Mutating a nanobody against a CheY-like receiver domain

The target is a CheY-like response regulator receiver domain from Campylobacterales: MKILIVDDSKIARMGVIKSLKVVQPDAELIQATNGLEAVEFYEKENPDVVFLDLTMPVMDGYEALKRIREIDKEAQVIVVSADIQSEAKLRVLVAGAKNMYPKPINVDIMVQIFEQDLLL

The starting binder is a nanobody: EVQLVESGGGLVQPGGSLRLSCAASGFYISDYWMHWVRQAPGKGLEWIGRIEDGGRIDYAPSLKSLVTISRDNSKNTLYLQMNSLRAEDTATYYCVRYEFRGGRGDFIHWGQGTTVTVSS

Predicted complex (target, then binder):
Amino acid sequence: MKILIVDDSKIARMGVIKSLKVVQPDAELIQATNGLEAVEFYEKENPDVVFLDLTMPVMDGYEALKRIREIDKEAQVIVVSADIQSEAKLRVLVAGAKNMYPKPINVDIMVQIFEQDLLL
Amino acid sequence: EVQLVESGGGLVQPGGSLRLSCAASGFYISDYWMHWVRQAPGKGLEWIGRIEDGGRIDYAPSLKSLVTISRDNSKNTLYLQMNSLRAEDTATYYCVRYEFRGGRGDFIHWGQGTTVTVSS
């Protein structure tokens, strides 16, 4: 299983990775630091799951989500964001994300993601 | 010219079932991502699910055992089947067309809504 983790914050990426290593210890983890890298690495690596931040330099997460879904209609994207407004969640879901969660992602939330949100 | 008209709402007893319809005009529903969204009184918007232009369907995890989205392209109509209705399913239900416009402010066309009241 390949998982792409996208966030411009190293601390945020490491938080997601720590939870992932508990829930999916054998997964290959790929890191991107902005939306443009996310799109490029999606094309190159064809990951099974993307964890995507919304606010990033160069290309934000809304644009990255759109482009990833254009590349792969089956793309499974989980948005991870500091923005907890219900309108932001609706926007990413209508754009094709599987779900959205506030930062930080803990192990319990990661278990829920793999049990309920993803088709693996 | 784009219109979405929901129908089929009303009063239903707990445990009952209801099928909502969304008649579309001005475009072909098979060309767009179509969504169901609801808003309970005094609450924020809740995404129910979508059917994509290729026919792929995704549901909110909490609702996927209770609802079924379908469409009839020859009637240009989207459907939401709801089963085992509970008082918490009382809401206005909206049919939504999503269109990527790039960046922020994606174009989302809403229907007028149809109201479902679950009450004994």

Residues are numbered sequentially along each chain, not by an antibody scheme. Every structure and outcome here is computed, and none comes from a measurement.

The site centres on the target's helical Leu90, Leu93, Val94 and Ala95 and the adjoining Gly96, with a charged rim that includes Lys66, Arg69, Arg91 and Lys98. The nanobody covers target Leu90 with framework residues Val37, Leu45, Trp47 and Trp110, while its binding loops, CDR1 to CDR3, reach across the rest. Each mutant is compared with the parent, the best design so far.

What does Tyr28Thr/Phe100Pro do to the starting nanobody?

Result: Predicted binding is much stronger, and this becomes the parent. Position 28 in CDR1 has no lasting contact either way. In CDR3, Phe100 lay against target Lys66, which proline only grazes. That lysine now hydrogen-bonds to the backbone of binder Arg101 and forms a salt bridge with binder Asp106. Proline may reshape the loop, though neither mutation is tested alone.

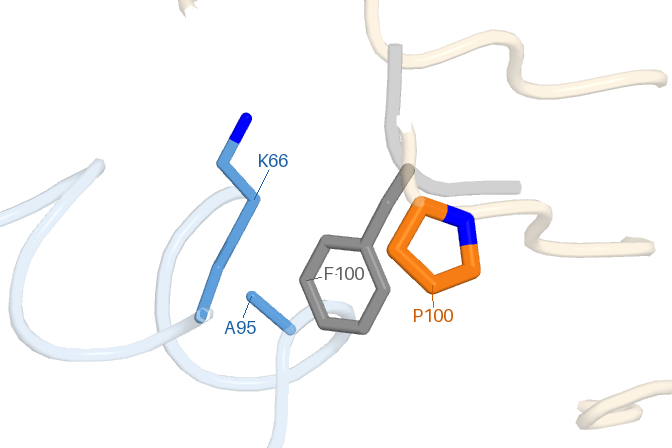
Phe100Pro, with the old side chain gray, the new one orange, and target Lys66 and Ala95 blue. In every panel, a dashed line is a polar contact in that particular model; some don't hold up in repeat predictions, and the text doesn't count them.

How does CDR3 respond to Gly102Pro/Gly103Pro?

Result: Predicted binding is essentially unchanged, so the parent stays. Neither proline engages the target, and the backbones of binder residues 101 and 103 lose their hydrogen bonds to target Lys66. A stiffer loop might offset that loss.

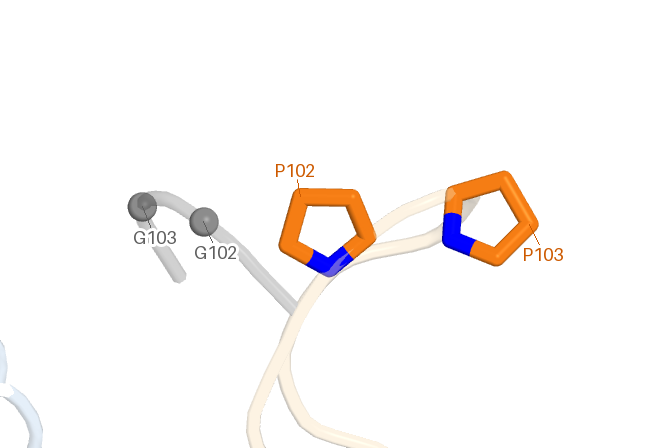
Gly102Pro/Gly103Pro, with the old binder laid onto the new pose.

What about Arg50His/Arg56Trp/Tyr98His, spanning CDR2 and CDR3?

Result: The mutant has much weaker predicted binding and cannot be placed reliably on the target. In the parent, Arg50 hydrogen-bonds to the backbone of target Leu93, Arg56 pairs with target Glu74, and Tyr98 rests on target Val94 and Ala95. Disturbing any of these could be responsible.

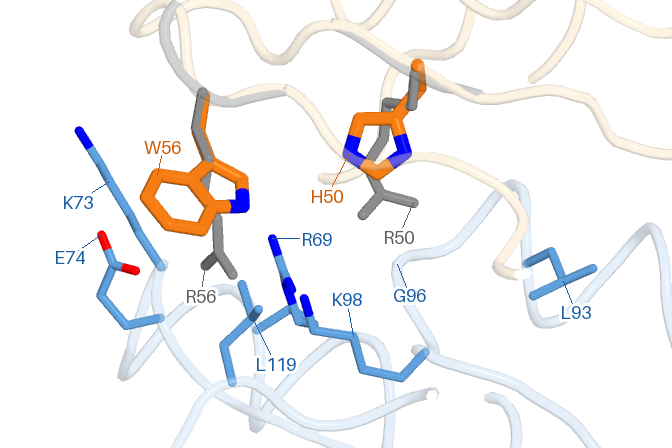
Arg50His and Arg56Trp on the parent's pose, near target Arg69, Glu74 and Leu93.

How does Trp33Phe/Gly103Asp/Arg104Glu fare?

Result: Predicted binding is far weaker, with no dependable model of the complex. Trp33 in CDR1 spans target Arg69, Ala95 and Gly96, a surface that a smaller ring may cover poorly. Replacing binder Arg104 removes a positive charge near target Arg91, which looks sensible, but any benefit is hidden in this combination.

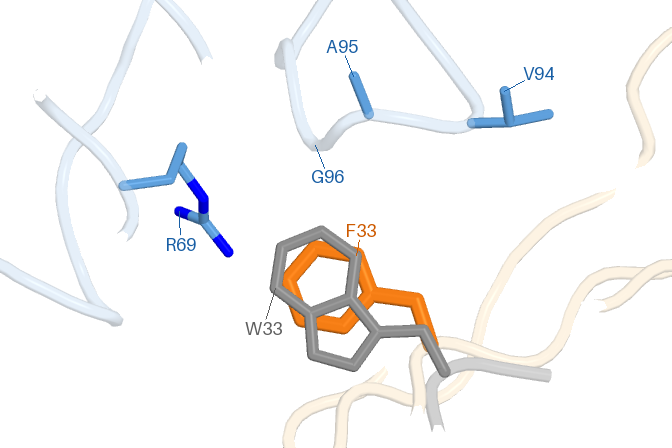
Trp33Phe beside target Arg69, Val94, Ala95 and Gly96.

What follows from Gly54Asn/Glu99Thr/Ile108Leu?

Result: Predicted binding is stronger, and all three mutations carry forward. In CDR3, Ile108 only brushed target Val94, whereas leucine, which branches farther from the backbone, settles against it. Binder Asn54 lightly touches target Lys73, and position 99 makes no lasting contact. Better hydrophobic packing is a plausible cause, although it is not isolated.

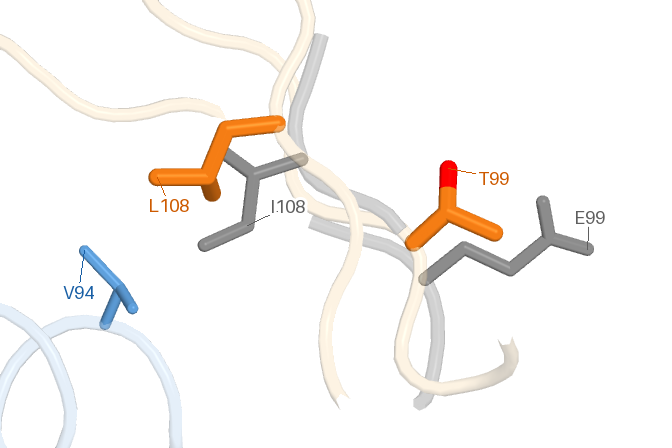
Ile108Leu and Glu99Thr with target Val94.

What happens with Trp33Phe/Leu108Thr?

Result: Binding is predicted to be much weaker, and the docking becomes uncertain. Threonine puts a short, polar side chain where leucine met target Val94, while phenylalanine shrinks the ring over target Ala95 and Gly96. Both probably thin the cover on the same nonpolar patch.

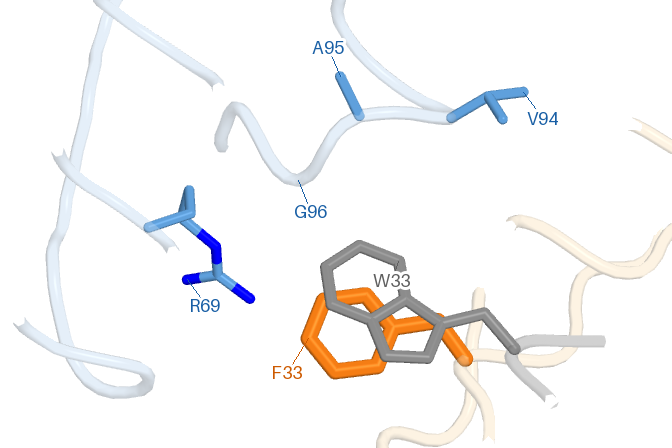
Trp33Phe shown with target Arg69 and Val94 to Gly96.

How does CDR2 take Arg50Asp/Glu52Met/Arg56Trp?

Result: Predicted binding weakens sharply, leaving no trustworthy pose. The parent's Glu52 and Arg56 form salt bridges with target Arg69 and Glu74 respectively, which neutral replacements cannot do. Nor can an aspartate side chain donate the hydrogen bond that Arg50 gives to the backbone of target Leu93.

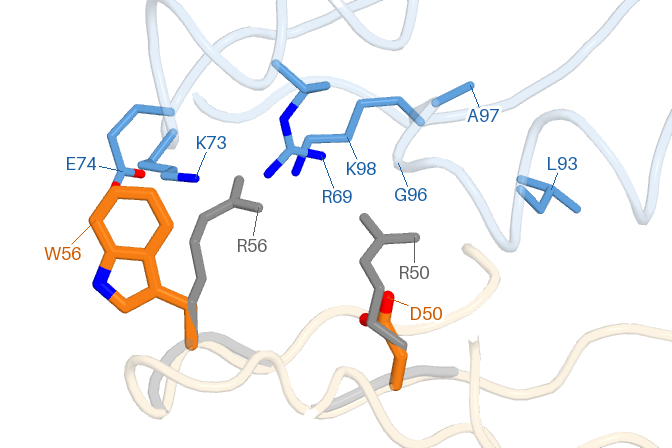
Arg50Asp and Arg56Trp on the parent's pose, near target Arg69, Glu74 and Leu93.

Where does Asn54Gln/Arg56Tyr/Gly105Arg leave the design?

Result: Predicted binding is about level, and the parent is kept. Tyr56 trades the salt bridge with target Glu74 for a hydrogen bond to target Lys98, so arginine seems dispensable here. Binder Arg105 pairs with target Glu87 but approaches the like charge of target Arg91, and Gln54 still only skims target Lys73. Gains and losses may cancel.

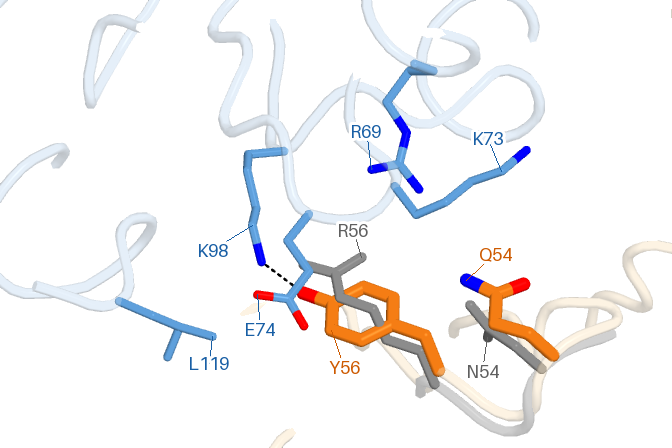
Arg56Tyr and Asn54Gln with target Lys73, Glu74 and Lys98.

What is the effect of Trp33Val/Asp58Met?

Result: Much weaker binding is predicted, without a credible complex. Valine is probably too small to replace the tryptophan ring over target Ala95 and Gly96. Methionine also gives up the charge that paired Asp58, in CDR2, with target Lys98.

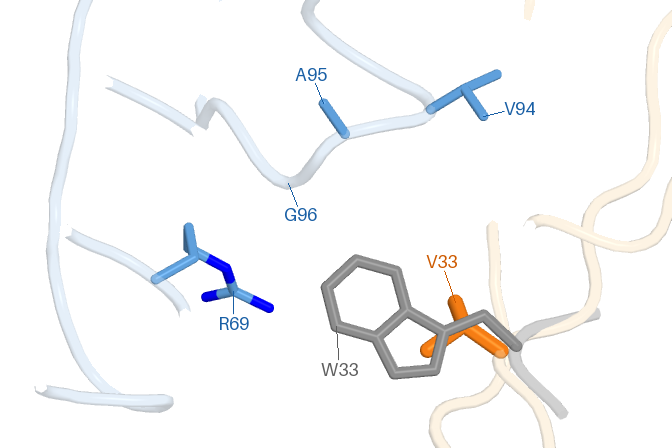
Trp33Val beside target Arg69, Ala95 and Gly96.

What does Pro100Phe/Phe107Lys do in CDR3?

Result: It makes predicted binding far weaker. The restored Phe100 lies against target Lys66 and Glu70, where proline had no persistent contact, and position 107 stays clear of the target before and after. The contacts do not explain the drop, which may reflect loop shape.

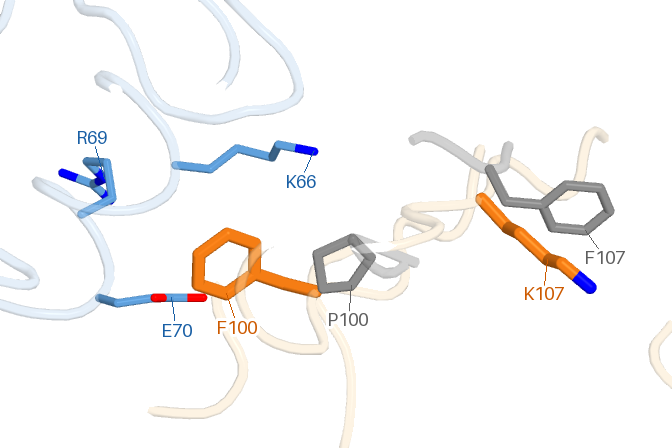
Pro100Phe/Phe107Lys with target Lys66, Arg69 and Glu70.

How does Gly102Pro/Gly103Pro fare on the current parent?

Result: Predicted binding is stronger, and both prolines join the parent. Neither contacts the target, but their neighbours shift. Binder Arg101 gains a salt bridge with target Glu63, and target Lys66 swaps its salt bridge with binder Asp106 for a hydrogen bond to the Pro100 backbone. Binder Arg56 also bonds to the backbone of target Lys73. The prolines may hold CDR3 in a useful shape. Since this pair was neutral before Gly54Asn/Glu99Thr/Ile108Leu, its value appears to depend on the surrounding sequence.

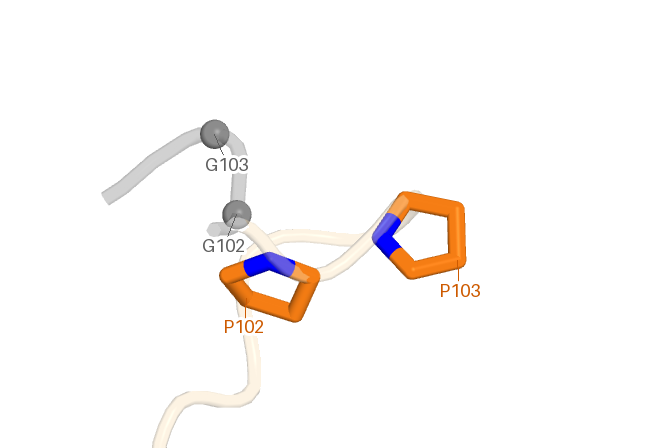
Gly102Pro/Gly103Pro, with the earlier binder superimposed on the new pose.

What comes of Trp33Val/Asp53Glu?

Result: Predicted binding is much weaker. Val33 loses the packing on target Arg69, Ala95 and Gly96. Binder Glu53 gains a salt bridge with target Lys73, and Arg50 adds hydrogen bonds to the target backbone, but these apparently cannot replace the broad ring.

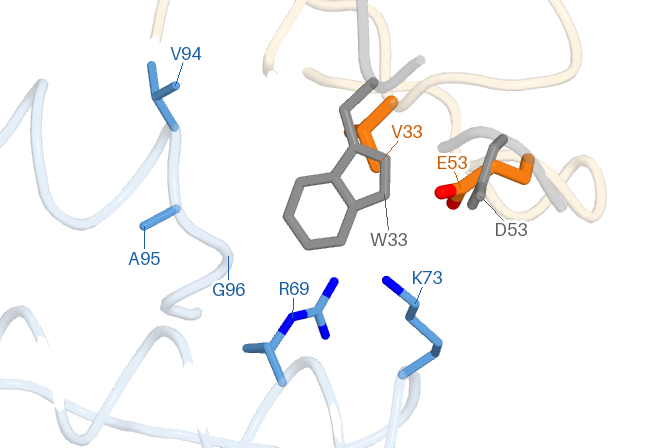
Trp33Val/Asp53Glu with target Arg69, Lys73, Ala95 and Gly96.

What if CDR2 carries Arg50Tyr/Glu52Arg/Asp53Leu?

Result: Predicted binding is far weaker, and no reliable pose emerges. Glu52Arg puts a positive charge where an acid paired with target Arg69, which probably causes repulsion. Tyrosine may also fail to reproduce the bond from Arg50 to the backbone of target Leu93. Binder Asp53 had no lasting contact to lose.

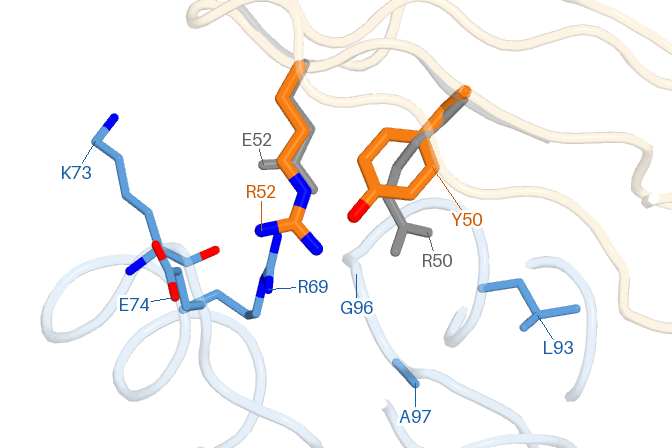
Arg50Tyr and Glu52Arg on the parent's pose, near target Arg69, Leu93 and Gly96.

How does Trp33Tyr/Phe107Ala compare?

Result: Its predicted binding is weaker. Tyr33 hydrogen-bonds to target Arg69 but lacks the packing that tryptophan had. Ala107 gives up a glancing contact with target Arg91, and binder Val37 slips off target Leu90. A polar bond seems a poor exchange for nonpolar surface, though either mutation could contribute.

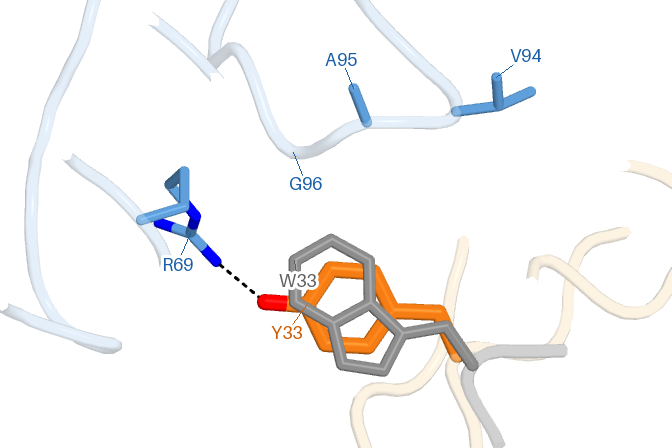
Trp33Tyr beside target Arg69, Ala95 and Gly96.

What about Pro100Phe/Arg104Glu?

Result: The prediction is for much weaker binding. Phe100 leans on target Lys66 in place of proline's backbone hydrogen bond, and binder Arg101 loses target Glu63, although binder Asp106 regains its salt bridge with the lysine. Position 104 has no stable contact either way. Both mutants restoring Phe100 fare badly, which suggests a preference for proline without isolating it.

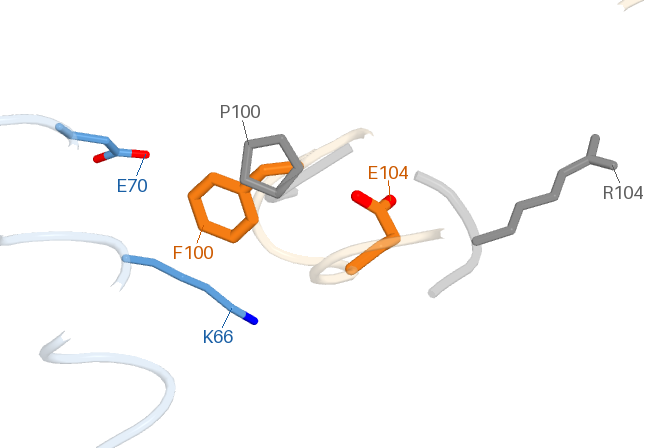
Pro100Phe/Arg104Glu with target Lys66 and Glu70.

What does Asn54Gln/Tyr98His/Arg101Tyr bring?

Result: Predicted binding weakens greatly. His98 keeps target Val94 but no longer reaches Ala95. Tyr101 rests on target Glu70 and Lys73, giving up arginine's salt bridges with target Glu63 and Glu70. The new contacts from binder Gln54 to target Lys73 apparently cannot make up for the smaller ring and missing charge.

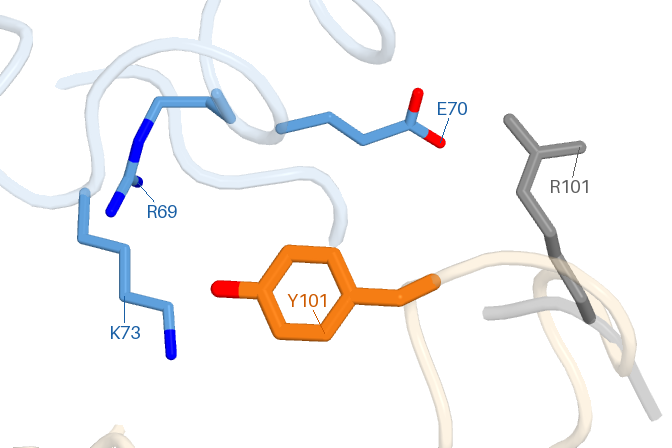
Arg101Tyr with target Arg69, Glu70 and Lys73, the old binder laid onto the new pose.

How does the nanobody respond to Arg50Leu/Tyr98Trp?

Result: Predicted binding is much weaker, and its position on the target is unresolved. The leucine side chain cannot hydrogen-bond to the backbone of target Leu93, and tryptophan may be too bulky where tyrosine fitted over target Val94 and Ala95.

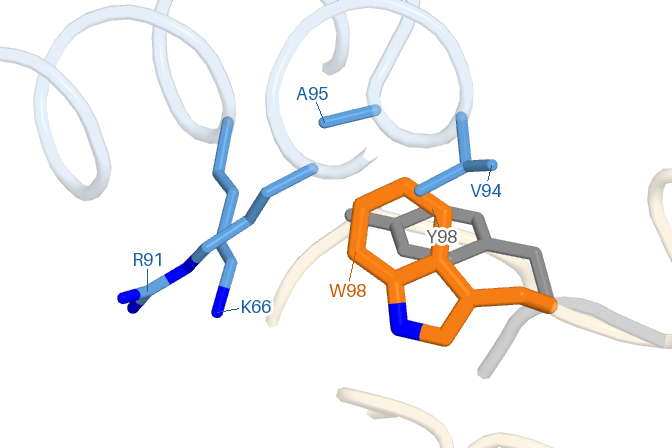
Tyr98Trp on the parent's pose, near target Arg91, Val94 and Ala95.

What happens with Glu52Met/Phe107Tyr?

Result: Far weaker binding is predicted. Met52 lies against target Lys73 instead of pairing with target Arg69, and binder Arg56 loses its bond to that lysine's backbone. Tyr107 grazes target Arg91 just as phenylalanine did, so the lost salt bridge is the likelier cause.

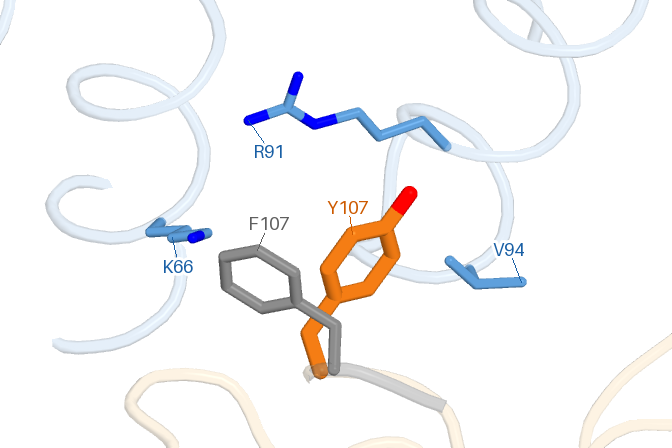
Phe107Tyr with target Lys66, Arg91 and Val94.

What is the effect of Asp58Lys/Arg101Leu?

Result: Predicted binding is much weaker, with no convincing placement. Lys58 would present a like charge to target Lys98, and Leu101 cannot form salt bridges with target Glu63 and Glu70. Charge matching probably suffers on both sides of the site.

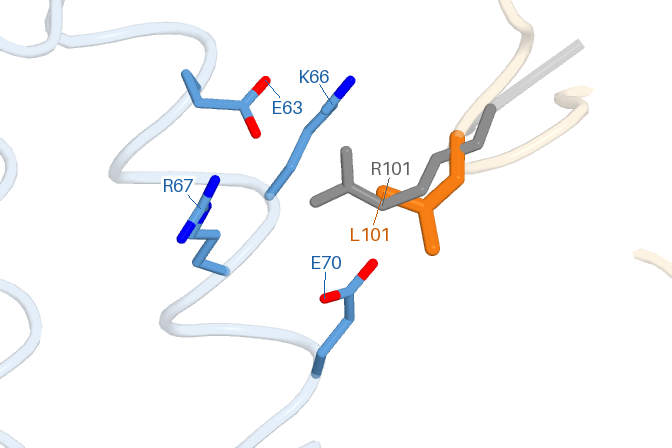
Arg101Leu with target Glu63, Lys66, Arg67 and Glu70.

The best design overall carries Tyr28Thr/Gly54Asn/Glu99Thr/Phe100Pro/Gly102Pro/Gly103Pro/Ile108Leu, and its predicted binding is much stronger than that of the starting nanobody.

Its sequence is: EVQLVESGGGLVQPGGSLRLSCAASGFTISDYWMHWVRQAPGKGLEWIGRIEDNGRIDYAPSLKSLVTISRDNSKNTLYLQMNSLRAEDTATYYCVRYTPRPPRGDFLHWGQGTTVTVSS

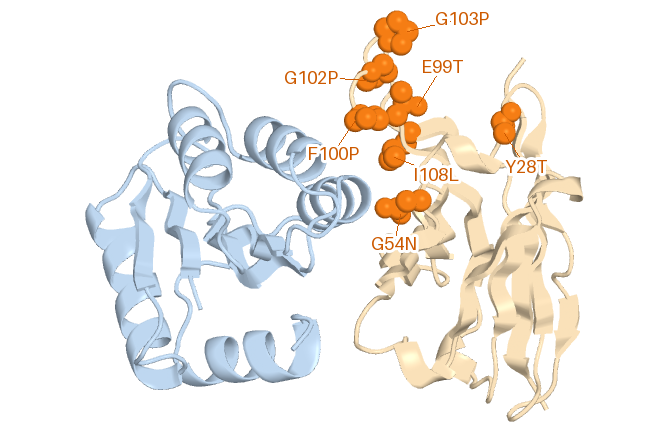
The final complex, with the target pale blue, the binder pale orange and the changed side chains as orange spheres.

The predictions favor a binder that covers this target's nonpolar patch closely. Binder Val37, Leu45, Trp47 and Trp110 surround target Leu90, while binder His35, Tyr98 and Leu108 meet target Val94. Position 33 appears to need tryptophan's broad ring over target Arg69, Ala95 and Gly96, since every mutant with something smaller has weaker predicted binding.

Around the rim, the models favor binder acids at 52 and 58, facing target Arg69 and Lys98. They also favor arginine at 50, bonding to the backbone of target Leu93, and at 101, pairing with target Glu63 and Glu70. Prolines at binder positions 100, 102 and 103 may help present Arg101.

They argue against removing or reversing those charges, resizing binder Tyr98, or restoring Phe100. Because the mutations always come in groups, these preferences are inferences, but new contacts at the edge repeatedly fail to rescue predicted binding once central packing is lost.